# Mutating an antibody against a bacterial hydrolase

The target was ADP-ribosyl-(dinitrogen reductase) hydrolase from Xanthomonadaceae.

Target sequence: MAQIIISKEISRKLSSKHGVSEVDVHQCFANITGQLLVDLREEHKTDPRTIWFIAPTNKGRLLKVCYVPRGDFYIRTCYPPNDAEMAIYRKHGKPTDF

Starting antibody Fv, with its heavy (HC) and light (LC) chains each numbered sequentially: VH: QVQLQESGPGLVAPSQSLSITCTVSGFSLTQNAINWVRQPPGKGLEWLGMINVLDMTFYNSALKSRLSISKDNSKSQVFLKMNSLHTDDTARYYCARQQGTSLGYWGQGTTVTVSS VL: DIVLTQSPASLSASVGETVTITCRASGNIENSLAWYQQKQGKSPQLLVYYATKLADGVPSRFSGSGSGTQYSLKINSLQPDDFGSYYCQHRDTSEITFGGGTKLEIK

This is the structural model for those sequences.
Amino acid sequence: MAQIIISKEISRKLSSKHGVSEVDVHQCFANITGQLLVDLREEHKTDPRTIWFIAPTNKGRLLKVCYVPRGDFYIRTCYPPNDAEMAIYRKHGKPTDF
Amino acid sequence: QVQLQESGPGLVAPSQSLSITCTVSGFSLTQNAINWVRQPPGKGLEWLGMINVLDMTFYNSALKSRLSISKDNSKSQVFLKMNSLHTDDTARYYCARQQGTSLGYWGQGTTVTVSS
Amino acid sequence: DIVLTQSPASLSASVGETVTITCRASGNIENSLAWYQQKQGKSPQLLVYYATKLADGVPSRFSGSGSGTQYSLKINSLQPDDFGSYYCQHRDTSEITFGGGTKLEIK
Repeated sequence: MAQIIISKEISRKLSSKHGVSEVDVHQCFANITGQLLVDLREEHKTDPRTIWFIAPTNKGRLLKVCYVPRGDFYIRTCYPPNDAEMAIYRKHGKPTDF
Repeated sequence: QVQLQESGPGLVAPSQSLSITCTVSGFSLTQNAINWVRQPPGKGLEWLGMINVLDMTFYNSALKSRLSISKDNSKSQVFLKMNSLHTDDTARYYCARQQGTSLGYWGQGTTVTVSS
Repeated sequence: DIVLTQSPASLSASVGETVTITCRASGNIENSLAWYQQKQGKSPQLLVYYATKLADGVPSRFSGSGSGTQYSLKINSLQPDDFGSYYCQHRDTSEITFGGGTKLEIK
């Protein structure tokens, strides 16, 4: 089974810049209620491409999760989405609870 | 219409394995997590585990060694397997679609009786 | 490990009354709490999530409240269709825990 991989550097950045813990990231994976989307932006191009979704923590806090799938799920970032990101995810991710 | 329907064996002997199929319609397993919950006769609800859109599985820690959850997205089916049954496993078994952190839609459940 | 204790275990009330069911958590669960209704012989149905938010289609006479370790489900103007069992639910990272239930019987 694929695992969630969060480097020490990413974990510190999530905590210090976004107030997001590793537990929050794990909760978001448990709570996915919509489609996974591919980040197609040229300035953010990765190989393999970055996948993202929006999901709640168990407290109901919505977070955007970005990862690169390399057998496991390598976390790139996780933070509260802005209104534009929410609109994109509602339209294309089609979540069931927001 | 969102629907979930459980199908199981009804009667199973102790020490054998239980297999239950949850067939879903009106939504996709590529967008929705499915949870399993059981209810012994006259008793409360007990969560068994779940499978998310990425095929990640999570189990009730007390039952983890006996449980296996899998799915087939193309058939819209989720599978629960429980090994080493004993009479305390007699219950109504439900599958439910996760909504946020909660269980928004439930199947009607299927009764499994573990008896010699 | 969070334990949820519901009270009362059973309750009788008349149509038109207002009732309150409580759920006490053994530790702070930060509003990660849902309420379910299960009518006799039927599947559970989600009523409230994140402690206070009504699920779609749930009448506004149901309301959830609370914080920390103490949570409540209130049913205003009890209807004949409201009797059955009620369960609270908490979710830690992935694992769901249910309360023991409250059986609501109509007088």

All structures and outcomes here were computed, and none was measured in an experiment.

## Round 1: HC R97L

What HC R97L produced was weaker predicted binding. The arginine, in CDR-H3, had only grazed target T96, and leucine found no steady partner. So faint a contact hardly explained the loss, though the positive charge may have suited the nearby target D97. The starting design remained the parent sequence.

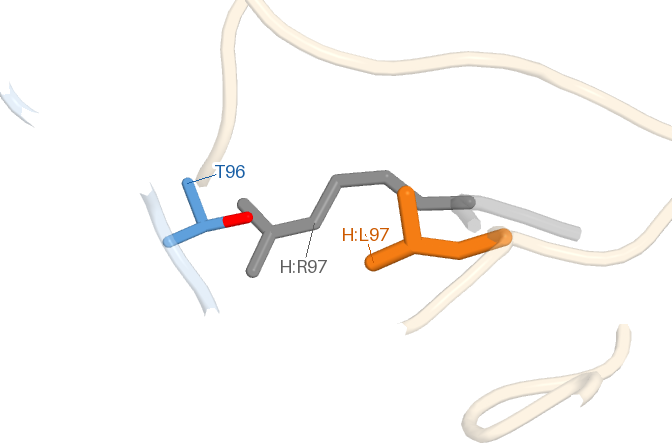
HC R97L near target T96, with the old side chain in gray, the new one in orange and the target in blue. Each close-up shows one of several predicted models, with close polar atoms joined by dashes; the description keeps to bonds found in a majority of the models.

## Round 2: HC G100L

Relative to the parent sequence, HC G100L seemed to favor complex formation in the model. Leucine kept this CDR-H3 position's backbone hydrogen bond to target D97 and also rested against that residue, probably covering surface that glycine left bare. HC N32 gained a hydrogen bond to target T96, while HC Q31 lost one to target G93. The mutation was carried forward.

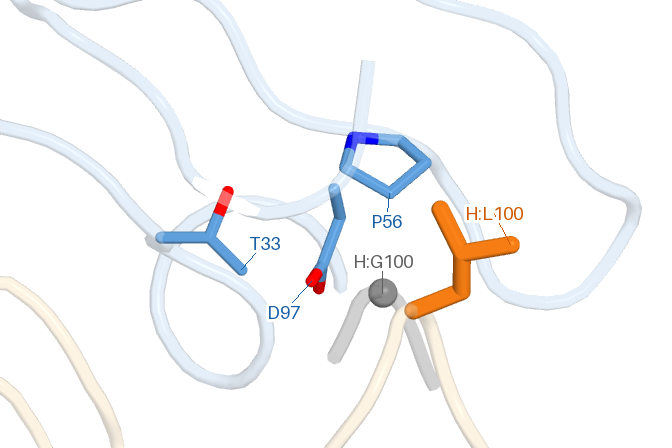
HC G100L with target T33, P56 and D97.

## Round 3: HC M56V and HC T57R

With HC M56V and HC T57R made in CDR-H2, predicted recognition of the target deteriorated sharply. Methionine had reached across a hydrophobic cluster of target I4, F29 and F73, whereas the shorter valine reached only F73. Arginine made fuller contact with target M1 than threonine had. Lost hydrophobic contact was the likelier cause, but the mutations were not tested separately. Both were discarded.

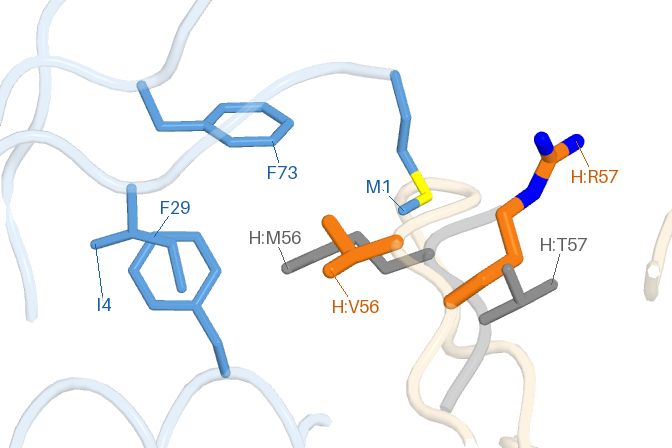
HC M56V and HC T57R with target M1, I4, F29 and F73.

## Round 4: HC V53P

As I read the prediction, HC V53P was a gain for binding. Both valine and proline lay against target I32, and the new contacts arose elsewhere. HC T30 and HC Q31 formed hydrogen bonds to target Q35 and HC Q99 met target D97, although LC S32 lost its bond to target N58. Proline's rigid ring may have steadied CDR-H2 and helped seat the neighboring CDR-H1. It joined the parent sequence.

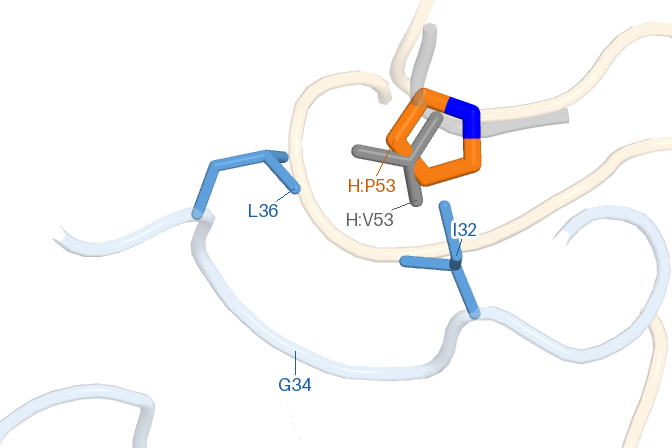
HC V53P with target I32, G34 and L36.

## Round 5: HC T30S

HC T30S, in CDR-H1, produced essentially unaltered binding in the model. Threonine had hydrogen-bonded to target Q35, while serine only brushed G34 and Q35. The contact between HC Q99 and target D97 also disappeared, suggesting that neither interaction mattered much. The parent sequence kept threonine.

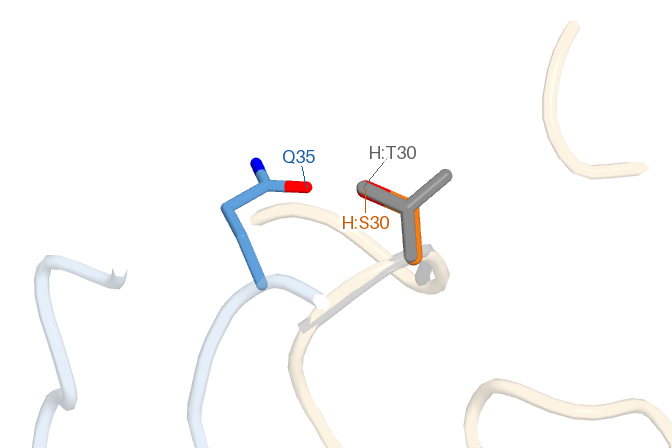
HC T30S beside target Q35.

## Round 6: HC F58W and LC D92G

Compared with the parent sequence, HC F58W and LC D92G together were predicted to favor complex formation. In CDR-H2, tryptophan's larger ring covered target F29 as well as A30, phenylalanine's partner. In CDR-L3, glycine made a backbone hydrogen bond to target N58, which aspartate had by then only skimmed. LC T93 traded its own bond to N58 for contact with target V23 and a hydrogen bond to Q27, and HC Q99 left target D97.

Broader aromatic coverage, a more flexible loop or both could have helped. The pair was carried forward.

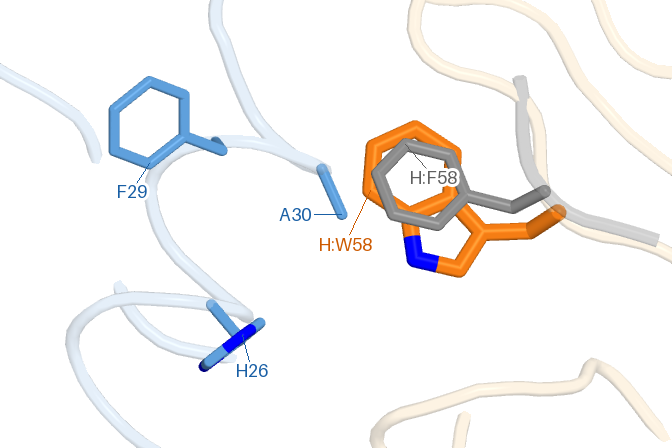
HC F58W with target H26, F29 and A30.

## Round 7: HC P53R

Once HC P53R was made, modelled recognition of the target became far worse. Arginine still touched target I32 and added a hydrogen bond to the backbone of G34. However, HC Q31 lost its backbone pairing and close contact with G34, along with its bond to target Q35. Arginine seemed to have displaced CDR-H1 from this loop, and new contacts with target A30 and N58 did not compensate. Proline stayed.

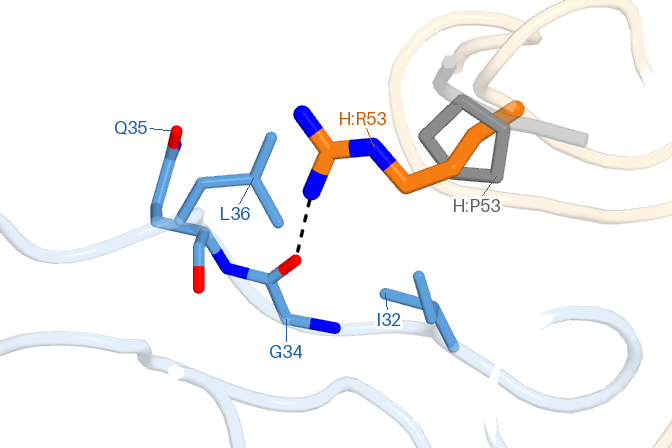
HC P53R with target I32, G34, Q35 and L36.

## Round 8: HC L100F and LC E30G

The way I saw it, HC L100F with LC E30G was a non-event for predicted binding. Phenylalanine preserved leucine's contacts with target D97 and also reached P56. Glycine removed the CDR-L1 salt bridge to target K59, which LC N31 engaged instead, while CDR-L3 lost contacts with target V23, Q27 and N58. Gains and losses may have cancelled, and neither mutation was kept.

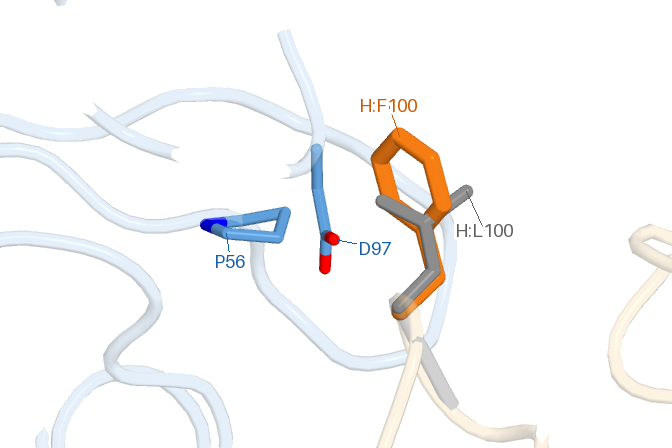
HC L100F with target P56 and D97.

## Round 9: HC L100Y

What HC L100Y yielded was about the same predicted binding. Tyrosine held target D97 as leucine had and added a hydrogen bond to its backbone, while HC R97 settled against target T96. Leucine apparently already supplied what this position needed, and it remained in the parent sequence.

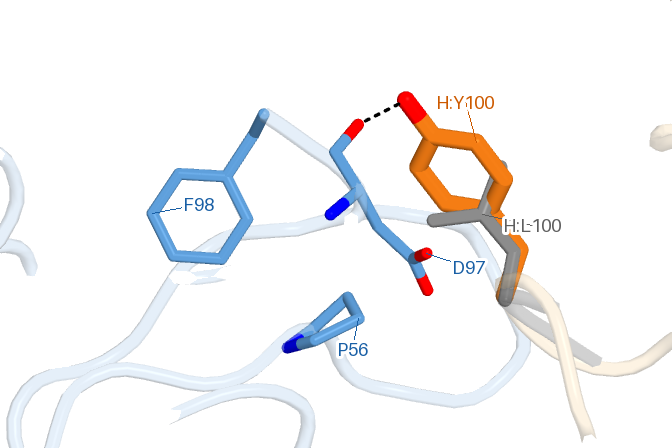
HC L100Y with target P56, D97 and F98.

## Round 10: HC P53A and LC T93K

Relative to the parent sequence, HC P53A with LC T93K seemed to strongly disfavor complex formation in the model. Alanine still met target I32, but HC Q31 lost its hydrogen bonds to target G34 and G93, and HC W58 slipped off target F29. Lysine kept threonine's contact with target V23 but gave up Q27, as the light chain gained contacts with target N58.

The broken G34 bond echoed round 7 and hinted that proline supported CDR-H1, though lysine could have shared the blame. Both mutations were dropped.

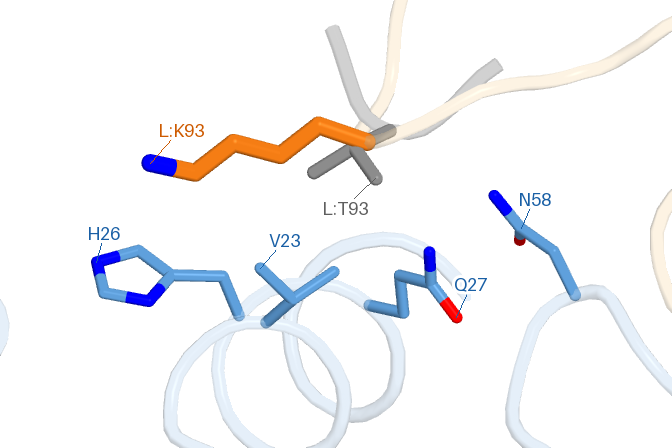
LC T93K with target V23, H26, Q27 and N58.

## Round 11: LC Y50R

With LC Y50R made in CDR-L2, predicted recognition continued much as before. Tyrosine had leaned on target G60, whereas arginine hydrogen-bonded to the backbone of N58. That bond may have offset losses elsewhere: HC W58 parted from target F29, LC R91 lost its bond to target N58, and LC T93 left target V23. Tyrosine was retained.

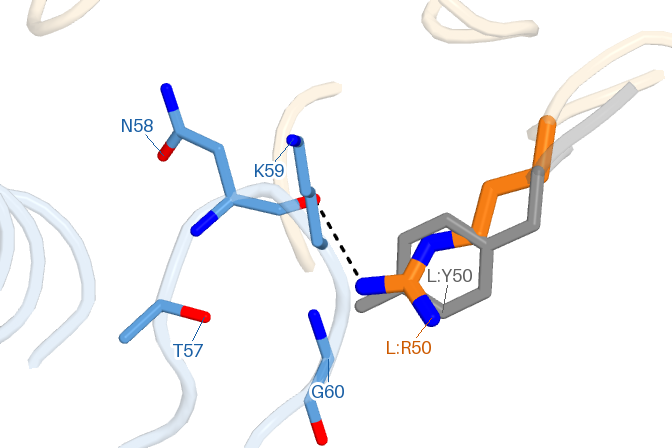
LC Y50R with target T57, N58, K59 and G60.

## Round 12: HC L100K and HC T101S

To my eye, HC L100K with HC T101S made no real difference to computed binding. Lysine kept leucine's contacts with target D97 and added a hydrogen bond to its backbone, but no salt bridge appeared despite the opposite charges. Serine swapped threonine's contact with target N58 for a hydrogen bond to target N31. LC Y50 moved against N58, and HC W58 lost target F29. The parent sequence was unchanged.

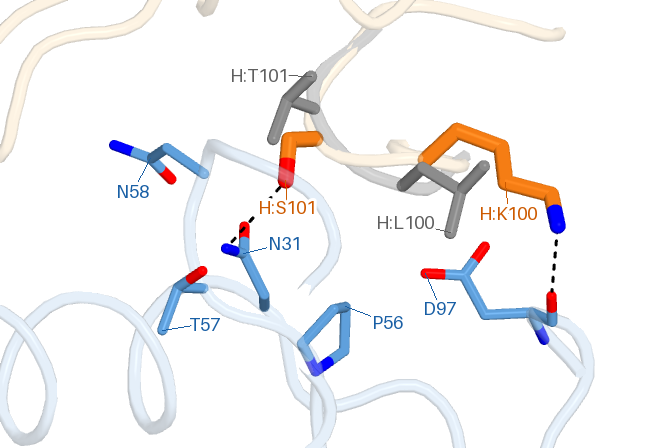
HC L100K and HC T101S with target N31, P56, T57, N58 and D97.

## Round 13: HC T57Y

HC T57Y produced no clear change in predicted binding. The ring rested against target M1, which threonine had scarcely reached, but HC W58 lost target F29 and LC T93 lost target V23 and Q27. Chain ends are often mobile, so touching M1 may have been worth little. The mutation was not kept.

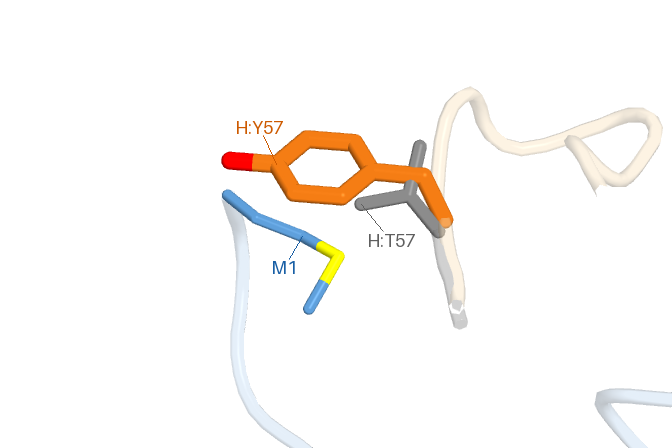
HC T57Y beside target M1.

## Round 14: LC Y50F

Against the parent sequence, LC Y50F seemed to leave modelled complex formation unaffected. Phenylalanine lay along target K59 as well as G60, tyrosine's partner, which suggested that the hydroxyl was dispensable. With no advantage to the swap, tyrosine stayed.

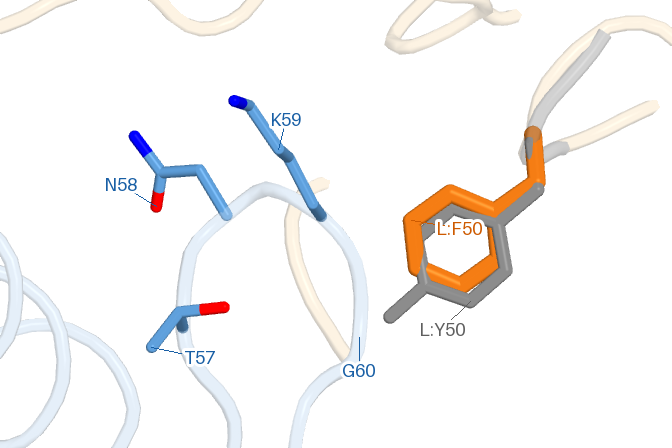
LC Y50F with target T57, N58, K59 and G60.

## Round 15: HC D55P

When HC D55P was made in CDR-H2, predicted recognition stayed about level. Aspartate had only a glancing contact with target M1, and proline had no steady partner. HC L54 lost target I32, and LC T93 shifted from target V23 and Q27 to H26. The contacts did not explain why those losses cost so little. The mutation was left out.

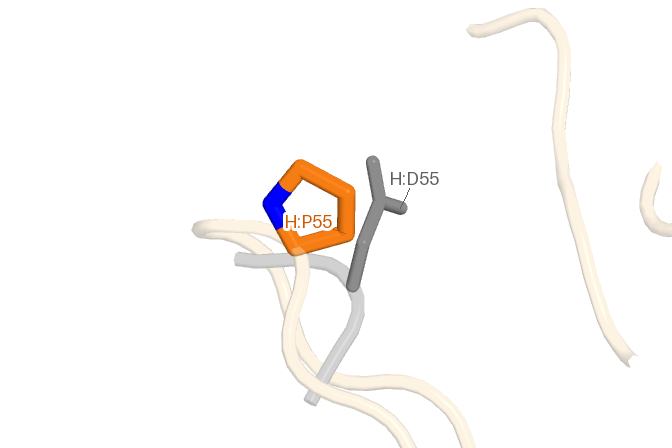
HC D55P, with no target residue close enough to be drawn.

## The final design

The best design came from round 6 and combined HC V53P, HC F58W, HC G100L and LC D92G. Its predicted binding was far better than the starting antibody's, and its interface was modelled with confidence.

Final sequence: VH: QVQLQESGPGLVAPSQSLSITCTVSGFSLTQNAINWVRQPPGKGLEWLGMINPLDMTWYNSALKSRLSISKDNSKSQVFLKMNSLHTDDTARYYCARQQLTSLGYWGQGTTVTVSS VL: DIVLTQSPASLSASVGETVTITCRASGNIENSLAWYQQKQGKSPQLLVYYATKLADGVPSRFSGSGSGTQYSLKINSLQPDDFGSYYCQHRGTSEITFGGGTKLEIK

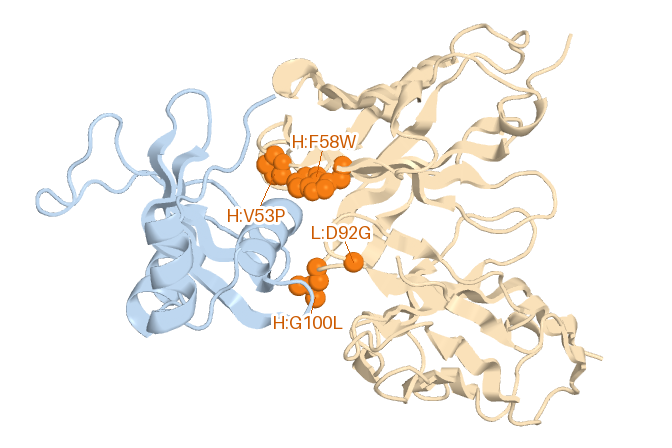
The final complex, with the target in pale blue, the antibody in pale orange and the mutated side chains as orange spheres.

## What this target wants from a binder

The predictions favored a hydrophobic CDR-H2, with HC L54 and HC M56 covering the patch formed by target I4, F29, I32, L36 and F73, and a large aromatic at HC 58 against the target helix at A30. Proline did best among the residues tried at HC 53, possibly by helping HC Q31 hold target G34 and Q35. At HC 100, beside target D97, having a substantial side chain seemed to matter more than its chemistry.

The remaining contacts were more polar: HC Q98 bonded to target A30 and N31, the CDR-L3 backbone to target N58, and LC T93 to target Q27. Glycine at LC 92 was favored together with HC W58, while LC 50 accepted either an aromatic ring or arginine.

The predictions argued against leucine in place of HC R97 and against replacing HC P53. They also cautioned against shortening HC M56, though that was tried only in a pair. An extra hydrogen bond was no guarantee of progress, and the largest setbacks all coincided with thinner coverage of the hydrophobic patch or loss of the backbone bond between HC Q31 and target G34.